# Editing a minibinder against ribosomal protein eL22-like 1

The target, ribosomal protein eL22-like 1: MAPQKDKKPKKSTWRFHLDLTHPVEDGIFDSGNFEQFLREKVKVNGKTGNLGNVVHIERLKNKITVVSEKQFSKRYLKYLTKKYLKKNNLRDWLRVVASDKETYELRYFQISQDEDGSESED

The starting design, an 88-residue minibinder: GPVSEEARKEFEKMLKDLRILAERSKYKFTFNTLIRNLRKKRDNMSDEDFQRLKRLLRRFKRIVPPDLRPIIKKAIKIANKLEKLYSQ

Folding the sequences together gives this model.
């Protein structure tokens, strides 16, 4: 069904980004810890911890870039990111949102108005 | 020194409240990460940093169990005081 609109060129390199700016600037997200989690959890040939020269993970400021010489989907990156958020009880605060074709962003959930409206302090 | 003794004492009170939140909620990773980052930034907190912290704490207050909300309210009051002390 939806899948075959787009017969991809024969690519040998896949590149995706994670923008961690908001939670890192707020001080509740450890991007180095997350980078290490990705290094440990990305599977190559069915094995974790096996990045070698096939998968390269960079962190620059508050963005992580994953470059793979083997097939690597944007959705797989989303899956790993969600797994990290769940492991660290961050799912109550943060969602993984696509910001463009090759980038995910961590965003806070929108909070409805004003449970505090009646608690004004003088 | 860039930060007064009074401000340093108040900052430690705020961190103590955040540690209680880490110990008594399921959000240990979140609060411990925040504590660690606040300690690193203590001497260099800007007005914008305090506003960002207060917005974050208000978000936490809406989500944590009700018995923990007074601790967050105390932390917000301390953050208000710190913003004034840092701007002196």
């Amino acid at each position: 069904m939806a899948p075959q609109k787009d017969k991809k060129p024969k690519k040998s390199t896949w590149r995706f980004h994670l923008d961690l700016t908001h939670p890192v600037e707020d001080g509740i997200f450890d991007s180095g810890n997350f980078e290490q989690f990705l290094r440990e959890k990305v599977k190559v040939n069915g094995k974790t911890g096996n990045l070698g020269n096939v998968v390269h993970i960079e962190r620059l400021k508050n963005k992580i870039t994953v470059v793979s010489e083997k097939q690597f989907s944007k959705r797989y990156l989303k899956y790993l990111t969600k797994k990290y958020l769940k492991k660290n009880n961050l799912r109550d605060w943060l969602r993984v949102v696509a910001s463009d074709k090759e980038t995910y962003e961590l965003r806070y959930f929108q909070i409805s108005q004003d449970e505090d409206g009646s608690e004004s302090e003088d | 020194g860039p930060v007064s003794e009074e401000a340093r004492k108040e900052f430690e009170k705020m961190l103590k409240d955040l540690r209680i939140l880490a110990e008594r909620s399921k959000y240990k990773f979140t609060f411990n990460t925040l504590i660690r980052n606040l300690r690193k930034k203590r001497d260099n907190m800007s007005d914008e940093d305090f506003q960002r912290l207060k917005r974050l704490l208000r978000r936490f207050k809406r989500i944590v169990p009700p018995d923990l909300r007074p601790i967050i309210k105390k932390a917000i009051k301390i953050a208000n005081k710190l913003e004034k002390l840092y701007s002196q």

The site combined an acidic target stretch from Glu25 to Asp30, containing Ile28 and Phe29, with a target loop bearing Asn89, Leu90, Asp92 and Trp93, and a patch around Tyr108 and Ile111. The binder faced it with helices 2 and 3 and the loop before helix 2. All structures and binding effects here were computed, not measured.

Each design was made from the best so far, called the working design. Edited residues always belong to the binder.

## Design 1

Alanine went in place of Lys61, a helix 3 residue that grazed target Glu119. Scoring placed the edit about level with the working design, which was retained. Alanine made no lasting contact, suggesting that the lysine had contributed little.

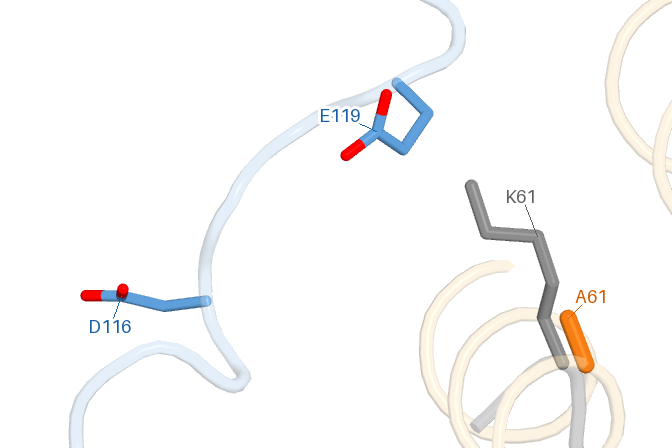
Alanine in place of Lys61 near target Asp116 and Glu119, with the old side chain gray, the new one orange and target residues blue. Only one of the repeated predictions is pictured each time, with dashes for its possible hydrogen bonds; the discussion ignores those that don't recur across predictions.

## Design 2

Helix 2 received methionine in place of Phe29, which lay against target Asn88 and Leu90, and isoleucine in place of Leu34, which touched target Ile28 and shared a backbone hydrogen bond with Gly27. With both edits, the target was predicted to be held far more weakly. No reliable pose emerged, so neither edit could be singled out. Both were dropped.

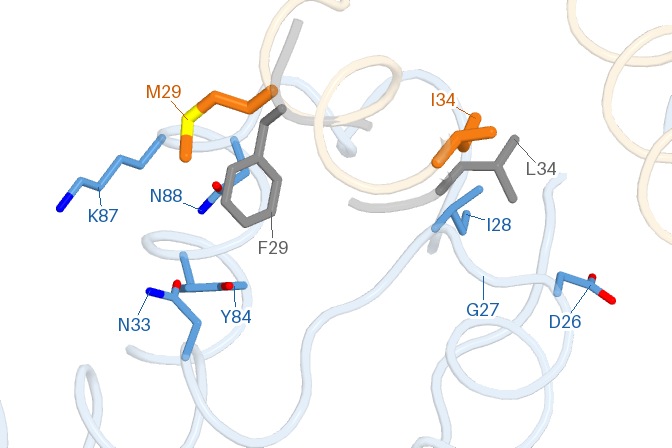
Methionine in place of Phe29 and isoleucine in place of Leu34, with target Gly27, Ile28 and Asn88.

## Design 3

Glutamate went in place of Thr30, which rested on target Ile28 and Trp93 from helix 2 and hydrogen-bonded to the tryptophan. In this binder, the edit sharply reduced predicted binding and was discarded. Glutamate touched target Ile28 and Leu90 but lost Trp93. Burying a charge among these hydrophobic side chains was probably costly.

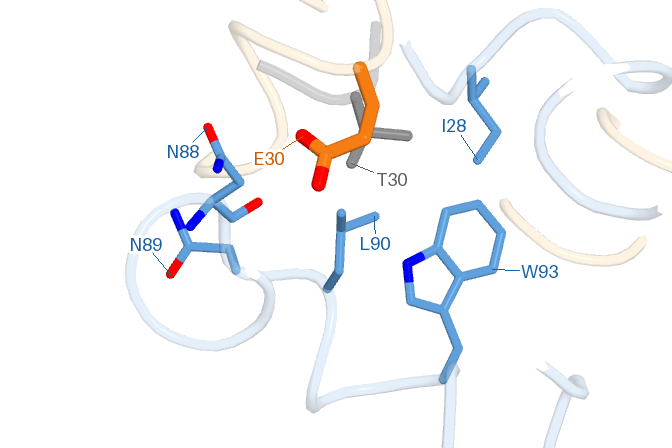
Glutamate in place of Thr30, with target Ile28, Leu90 and Trp93.

## Design 4

Glutamate went in place of Lys26, a loop residue with a salt bridge to target Asp92 and a backbone hydrogen bond to Asn89. By the model's reckoning, this variant was a much weaker binder than the working design, and it was set aside. The backbone bond survived, but two negative charges now sat together, presumably turning attraction into repulsion.

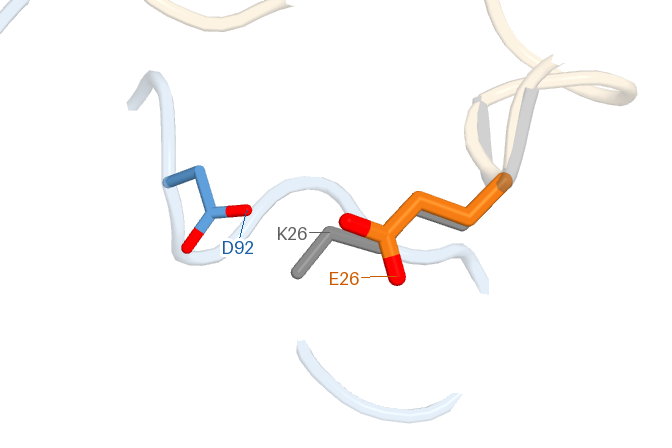
Glutamate in place of Lys26, beside target Asp92.

## Design 5

Alanine went in place of Leu56, which leaned on target Asp26 and Ile28 from helix 3. Scoring put it roughly level with the working design, which stayed. Alanine only brushed those residues and target Trp93, while contacts along helix 2 rearranged. The leucine's bulk appeared dispensable.

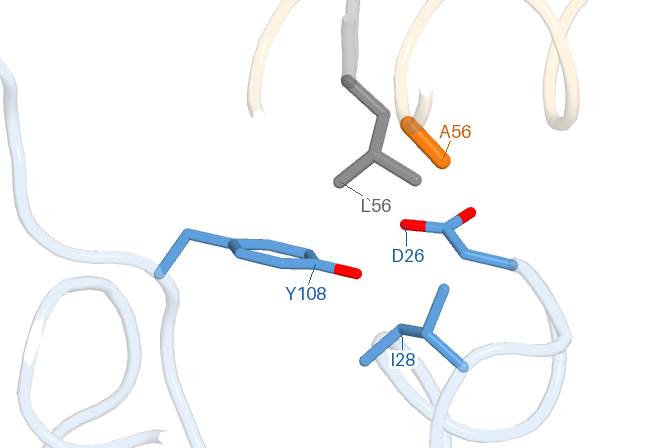
Alanine in place of Leu56, with target Asp26, Ile28 and Tyr108.

## Design 6

Methionine went in place of Thr30, the neighbor of target Ile28 and hydrogen-bond partner of Trp93. With this edit, the target was expected to be held more tightly, and the variant became the working design. Methionine gave up the hydrogen bond but reached target Ile28, Leu90 and Trp93 together. A flexible, nonpolar chain likely suited this cluster better than small threonine or charged glutamate. Binder Arg62 also gained a salt bridge to target Glu115.

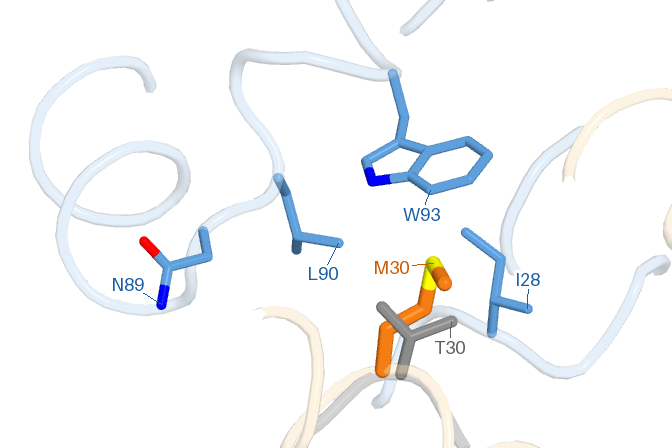
Methionine in place of Thr30, with target Ile28, Leu90 and Trp93.

## Design 7

Alanine went in place of Lys26, the salt-bridge partner of target Asp92. The edit reduced predicted binding and was not kept. The backbone bond to target Asn89 remained, but the salt bridge vanished, as did the one from binder Arg62 to target Glu115. Together with design 4, this suggested that the positive charge itself helped: removing it hurt, and reversing it hurt more.

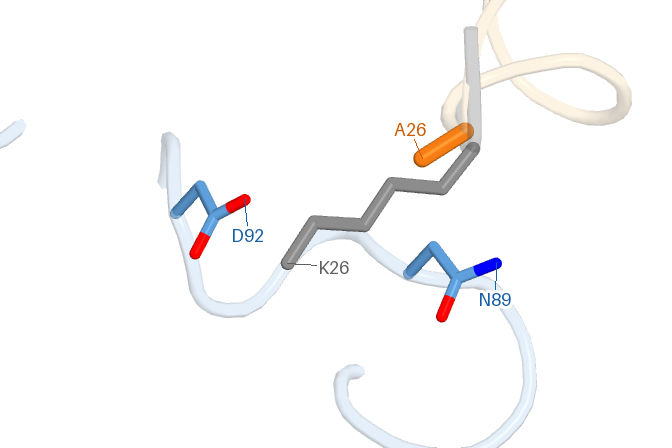
Alanine in place of Lys26, with target Asn89 and Asp92.

## Design 8

Helix 3 received glutamine in place of Arg52, which lay against target Glu25 and Asp26, and methionine in place of Leu56, which touched target Asp26, Ile28 and Tyr108. The model judged this a far weaker binder, and both edits were dropped. Methionine kept the leucine's contacts and added target Trp93, but glutamine only skimmed Glu25, and binder Arg59 lost its hold on target Phe109 and Ile111. Losing a positive charge beside acidic residues was a plausible cause, though the pairing left that uncertain.

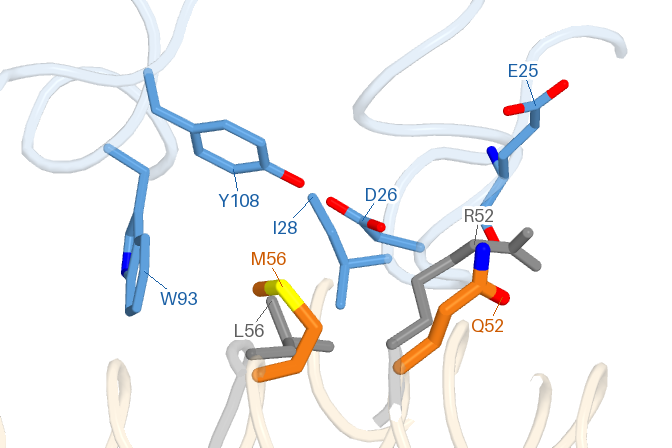
Glutamine in place of Arg52 and methionine in place of Leu56, with target Glu25, Asp26, Ile28 and Trp93.

## Design 9

Helix 2 received serine in place of Thr33, which sat against target Ile28, Phe29 and Asp30, and phenylalanine in place of Asn37, which hydrogen-bonded to the backbone of target Gly27. Scoring placed the pair far below the working design, and it was discarded. The binder took a different pose, with serine making no stable contact and phenylalanine on target Ile111. Either edit might have undone the original fit.

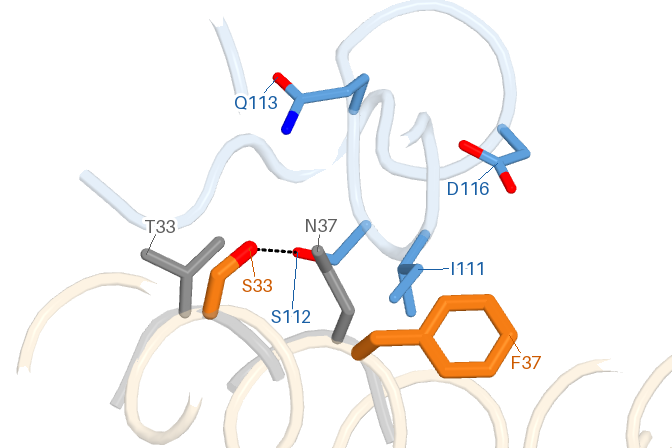
Serine in place of Thr33 and phenylalanine in place of Asn37, with the old binder laid onto the new pose near target Ile111, Ser112 and Gln113.

## Design 10

Phenylalanine went in place of Leu34, which touched target Gly27 and Ile28, and lysine in place of Ile63, which rested on target Trp93 from helix 3. With both, the target was predicted to be held more tightly, and this became the working design.

Phenylalanine kept the Ile28 contact and the backbone bond to Gly27. Lysine still lay on Trp93 and added a hydrogen bond to the backbone of target Asp92, as its hydrocarbon stem and polar tip allowed. Binder Arg59 also gained target Trp93, and binder Phe60 gained target Ile28. Fuller packing may have helped, but the credit could not be divided between the edits.

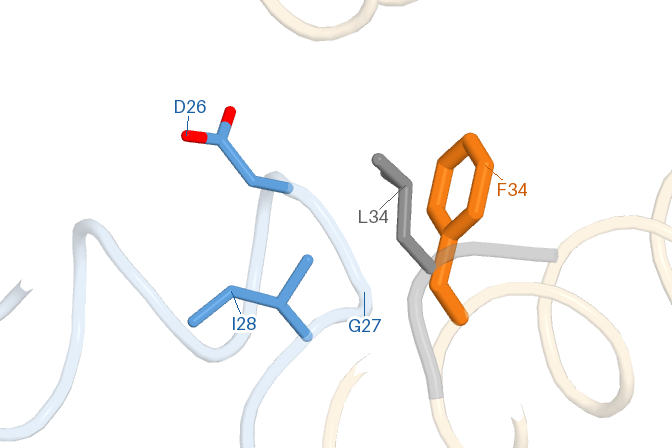
Phenylalanine in place of Leu34, with target Asp26, Gly27 and Ile28.

## Design 11

Arginine went in place of Asn80, a helix 4 residue with no lasting target contact. The edit left predicted binding essentially unaltered and was not adopted. Arginine reached target Asp122, but that chain end was probably too mobile to offer much grip.

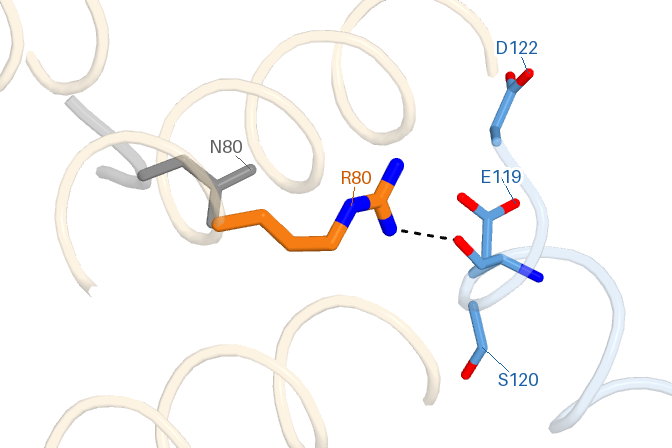
Arginine in place of Asn80, with target Glu119, Ser120 and Asp122.

## Design 12

Tyrosine went in place of Arg52, which formed a salt bridge with target Asp26, and valine in place of Phe60, which lay against target Ile28 and Trp93. By the model's reckoning, the variant was a much weaker binder, and it was dropped. It had no dependable pose. Lost charge, lost hydrophobic bulk or both could have been responsible.

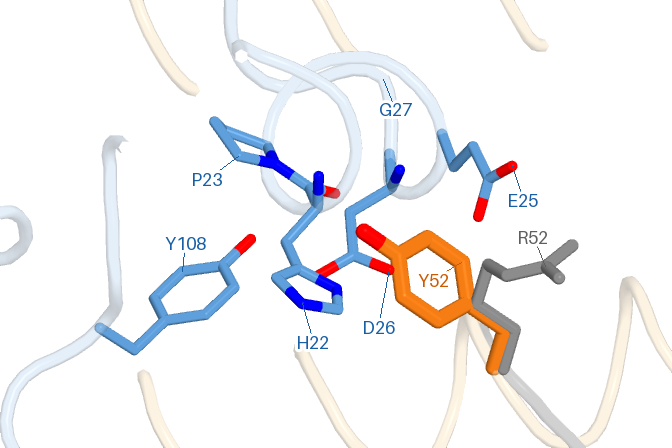
Tyrosine in place of Arg52, with the variant laid onto the earlier pose near target Glu25, Asp26 and Gly27.

## Design 13

Isoleucine went in place of Leu56, the neighbor of target Asp26 and Ile28. Scoring placed it about level with the working design, which stood. Isoleucine kept both contacts and added target Tyr108, while binder Arg59 lost its backbone bond to target Phe109. As with alanine, the position seemed tolerant.

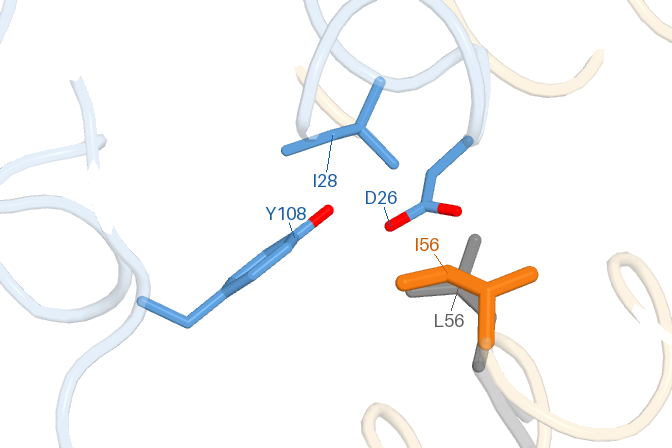
Isoleucine in place of Leu56, with target Asp26, Ile28 and Tyr108.

## Design 14

Threonine returned in place of Met30, which spanned target Ile28, Leu90 and Trp93. With this reversal, the target was expected to be held more weakly, so methionine stayed. Threonine touched Ile28 and Leu90 but missed Trp93, supporting the idea that a longer nonpolar chain filled the cluster better.

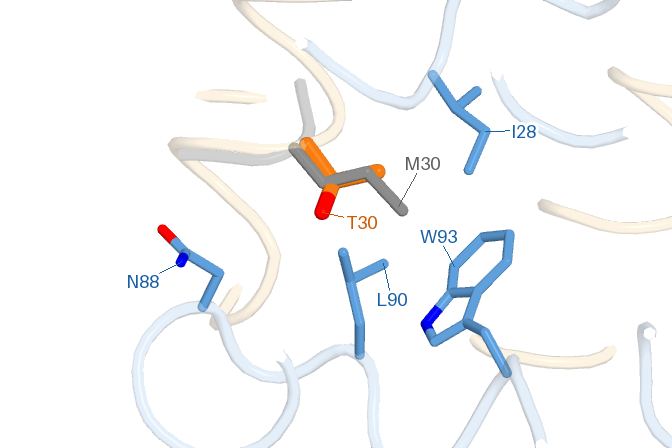
Threonine in place of Met30, with target Ile28, Leu90 and Trp93.

## Design 15

Tryptophan went in place of Arg52, the salt-bridge partner of target Asp26. The edit greatly reduced predicted binding and was discarded. Tryptophan touched Asp26 and hydrogen-bonded to its backbone, but the pose shifted, parting binder Leu56 from target Ile28 and binder Arg59 from target Phe109 and Ile111. This lone edit, consistent with designs 8 and 12, suggested that arginine's charge and reach helped seat helix 3.

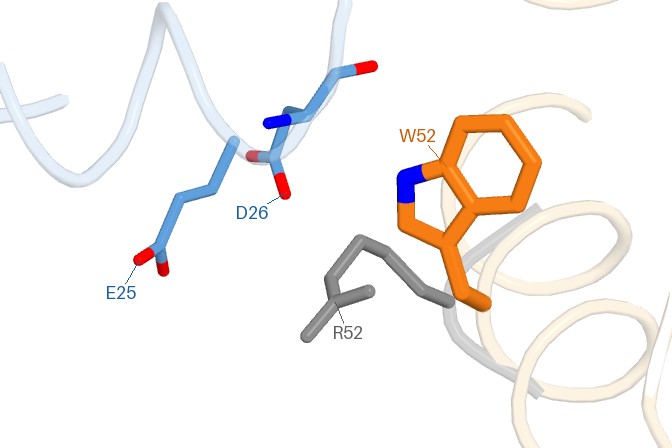
Tryptophan in place of Arg52, with target Glu25 and Asp26.

## Design 16

Threonine went in place of Ser46, a loop residue with no persistent target contact. The model rated this about as good a binder as the working design, which was retained. Threonine also stayed clear of the target, which likely explained the tie.

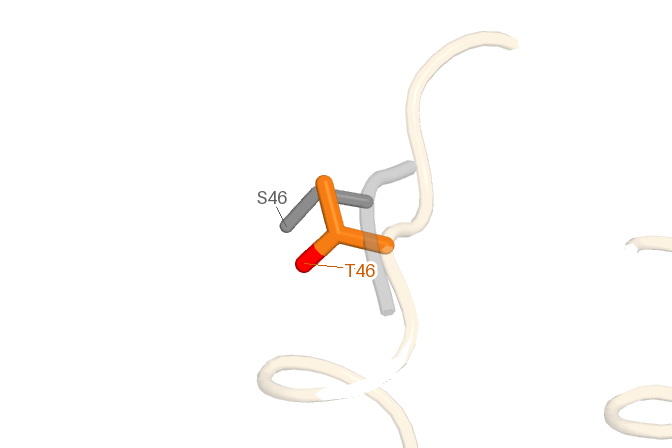
Threonine in place of Ser46, with no target residue near enough to draw.

## Design 17

Arginine went in place of Thr33, which nestled against target Ile28, Phe29 and Asp30. Scoring put it far below the working design, and it was dropped. No trustworthy pose was found. Although target Asp30 offered an opposite charge, arginine was probably too large for this close-fitting spot.

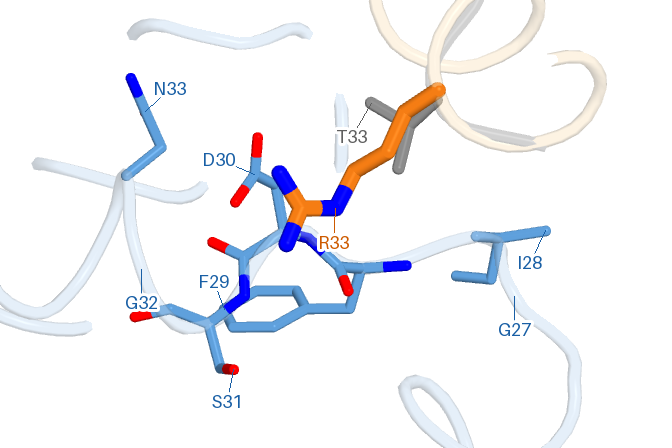
Arginine in place of Thr33, with the variant laid onto the earlier pose near target Ile28, Phe29 and Asp30.

## Design 18

Glutamate went in place of Asp67, a helix 4 residue that did not engage the target. The target was predicted to be held about equally tightly, and the edit was not kept. Glutamate preserved the charge and likewise found no partner.

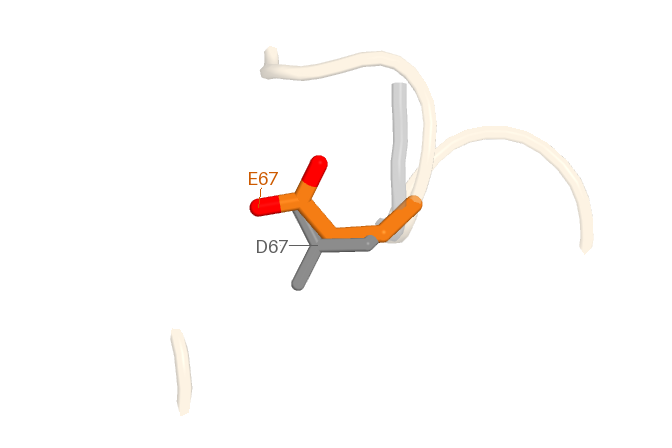
Glutamate in place of Asp67, with no target residue near enough to draw.

## Design 19

Isoleucine went in place of Leu56, which touched target Asp26 and Ile28, and glutamate in place of Lys73, which had no regular target contact from helix 4. The pair did not appreciably alter predicted binding, and neither edit was adopted. Isoleucine kept the leucine's contacts, while glutamate found none, so the charge reversal apparently lay too far from the interface to matter.

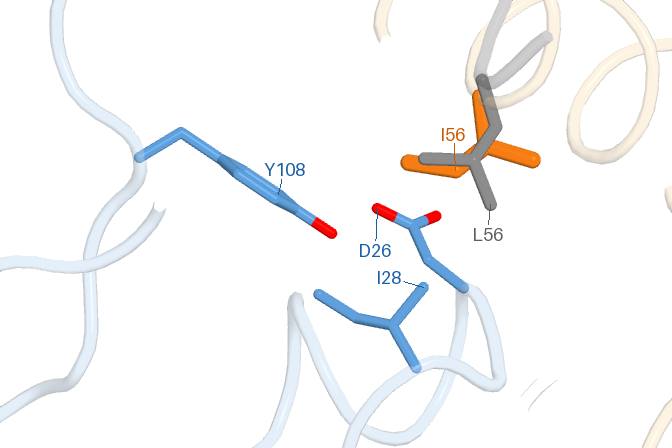
Isoleucine in place of Leu56, with target Asp26, Ile28 and Tyr108.

## What this target wanted

The best design overall was design 10: GPVSEEARKEFEKMLKDLRILAERSKYKFMFNTFIRNLRKKRDNMSDEDFQRLKRLLRRFKRKVPPDLRPIIKKAIKIANKLEKLYSQ

It carried methionine in place of Thr30, phenylalanine in place of Leu34 and lysine in place of Ile63. Its predicted binding was far better than that of the starting design, and its interface was modelled with confidence.

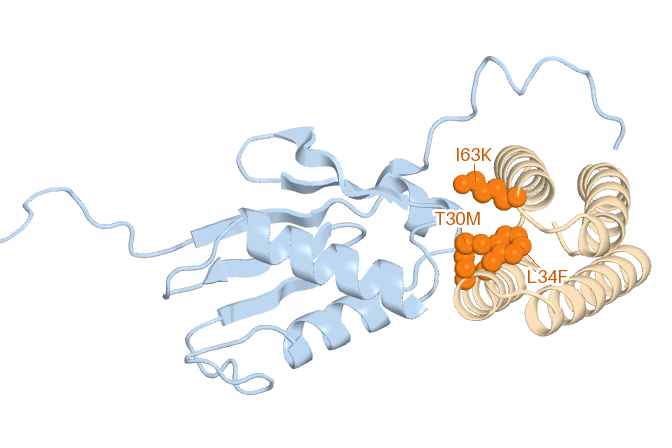
The final complex, with the target pale blue, the binder pale orange and side chains that differ from the start as orange spheres.

The predictions favored hydrophobic packing on target Ile28, Leu90 and Trp93, best shown by methionine at binder position 30. Binder Phe34 and Lys63 were favored as a pair. Binder Tyr27, Arg59 and Phe60 also lay on target Trp93, though none was edited alone.

Around that core, the predictions favored positive side chains facing acidic ones: binder Lys26 at target Asp92, and binder Arg52 at target Asp26. Compact binder Thr33 and the bond from binder Asn37 to the target's Gly27 backbone appeared worth preserving, the latter on paired evidence only. Binder position 56 tolerated alanine or isoleucine, and peripheral edits made little difference.

The edits to avoid, by these predictions, were an acid at binder position 26 or 30, removal of the positive charge at 26 or 52, and a bulky side chain such as arginine at 33.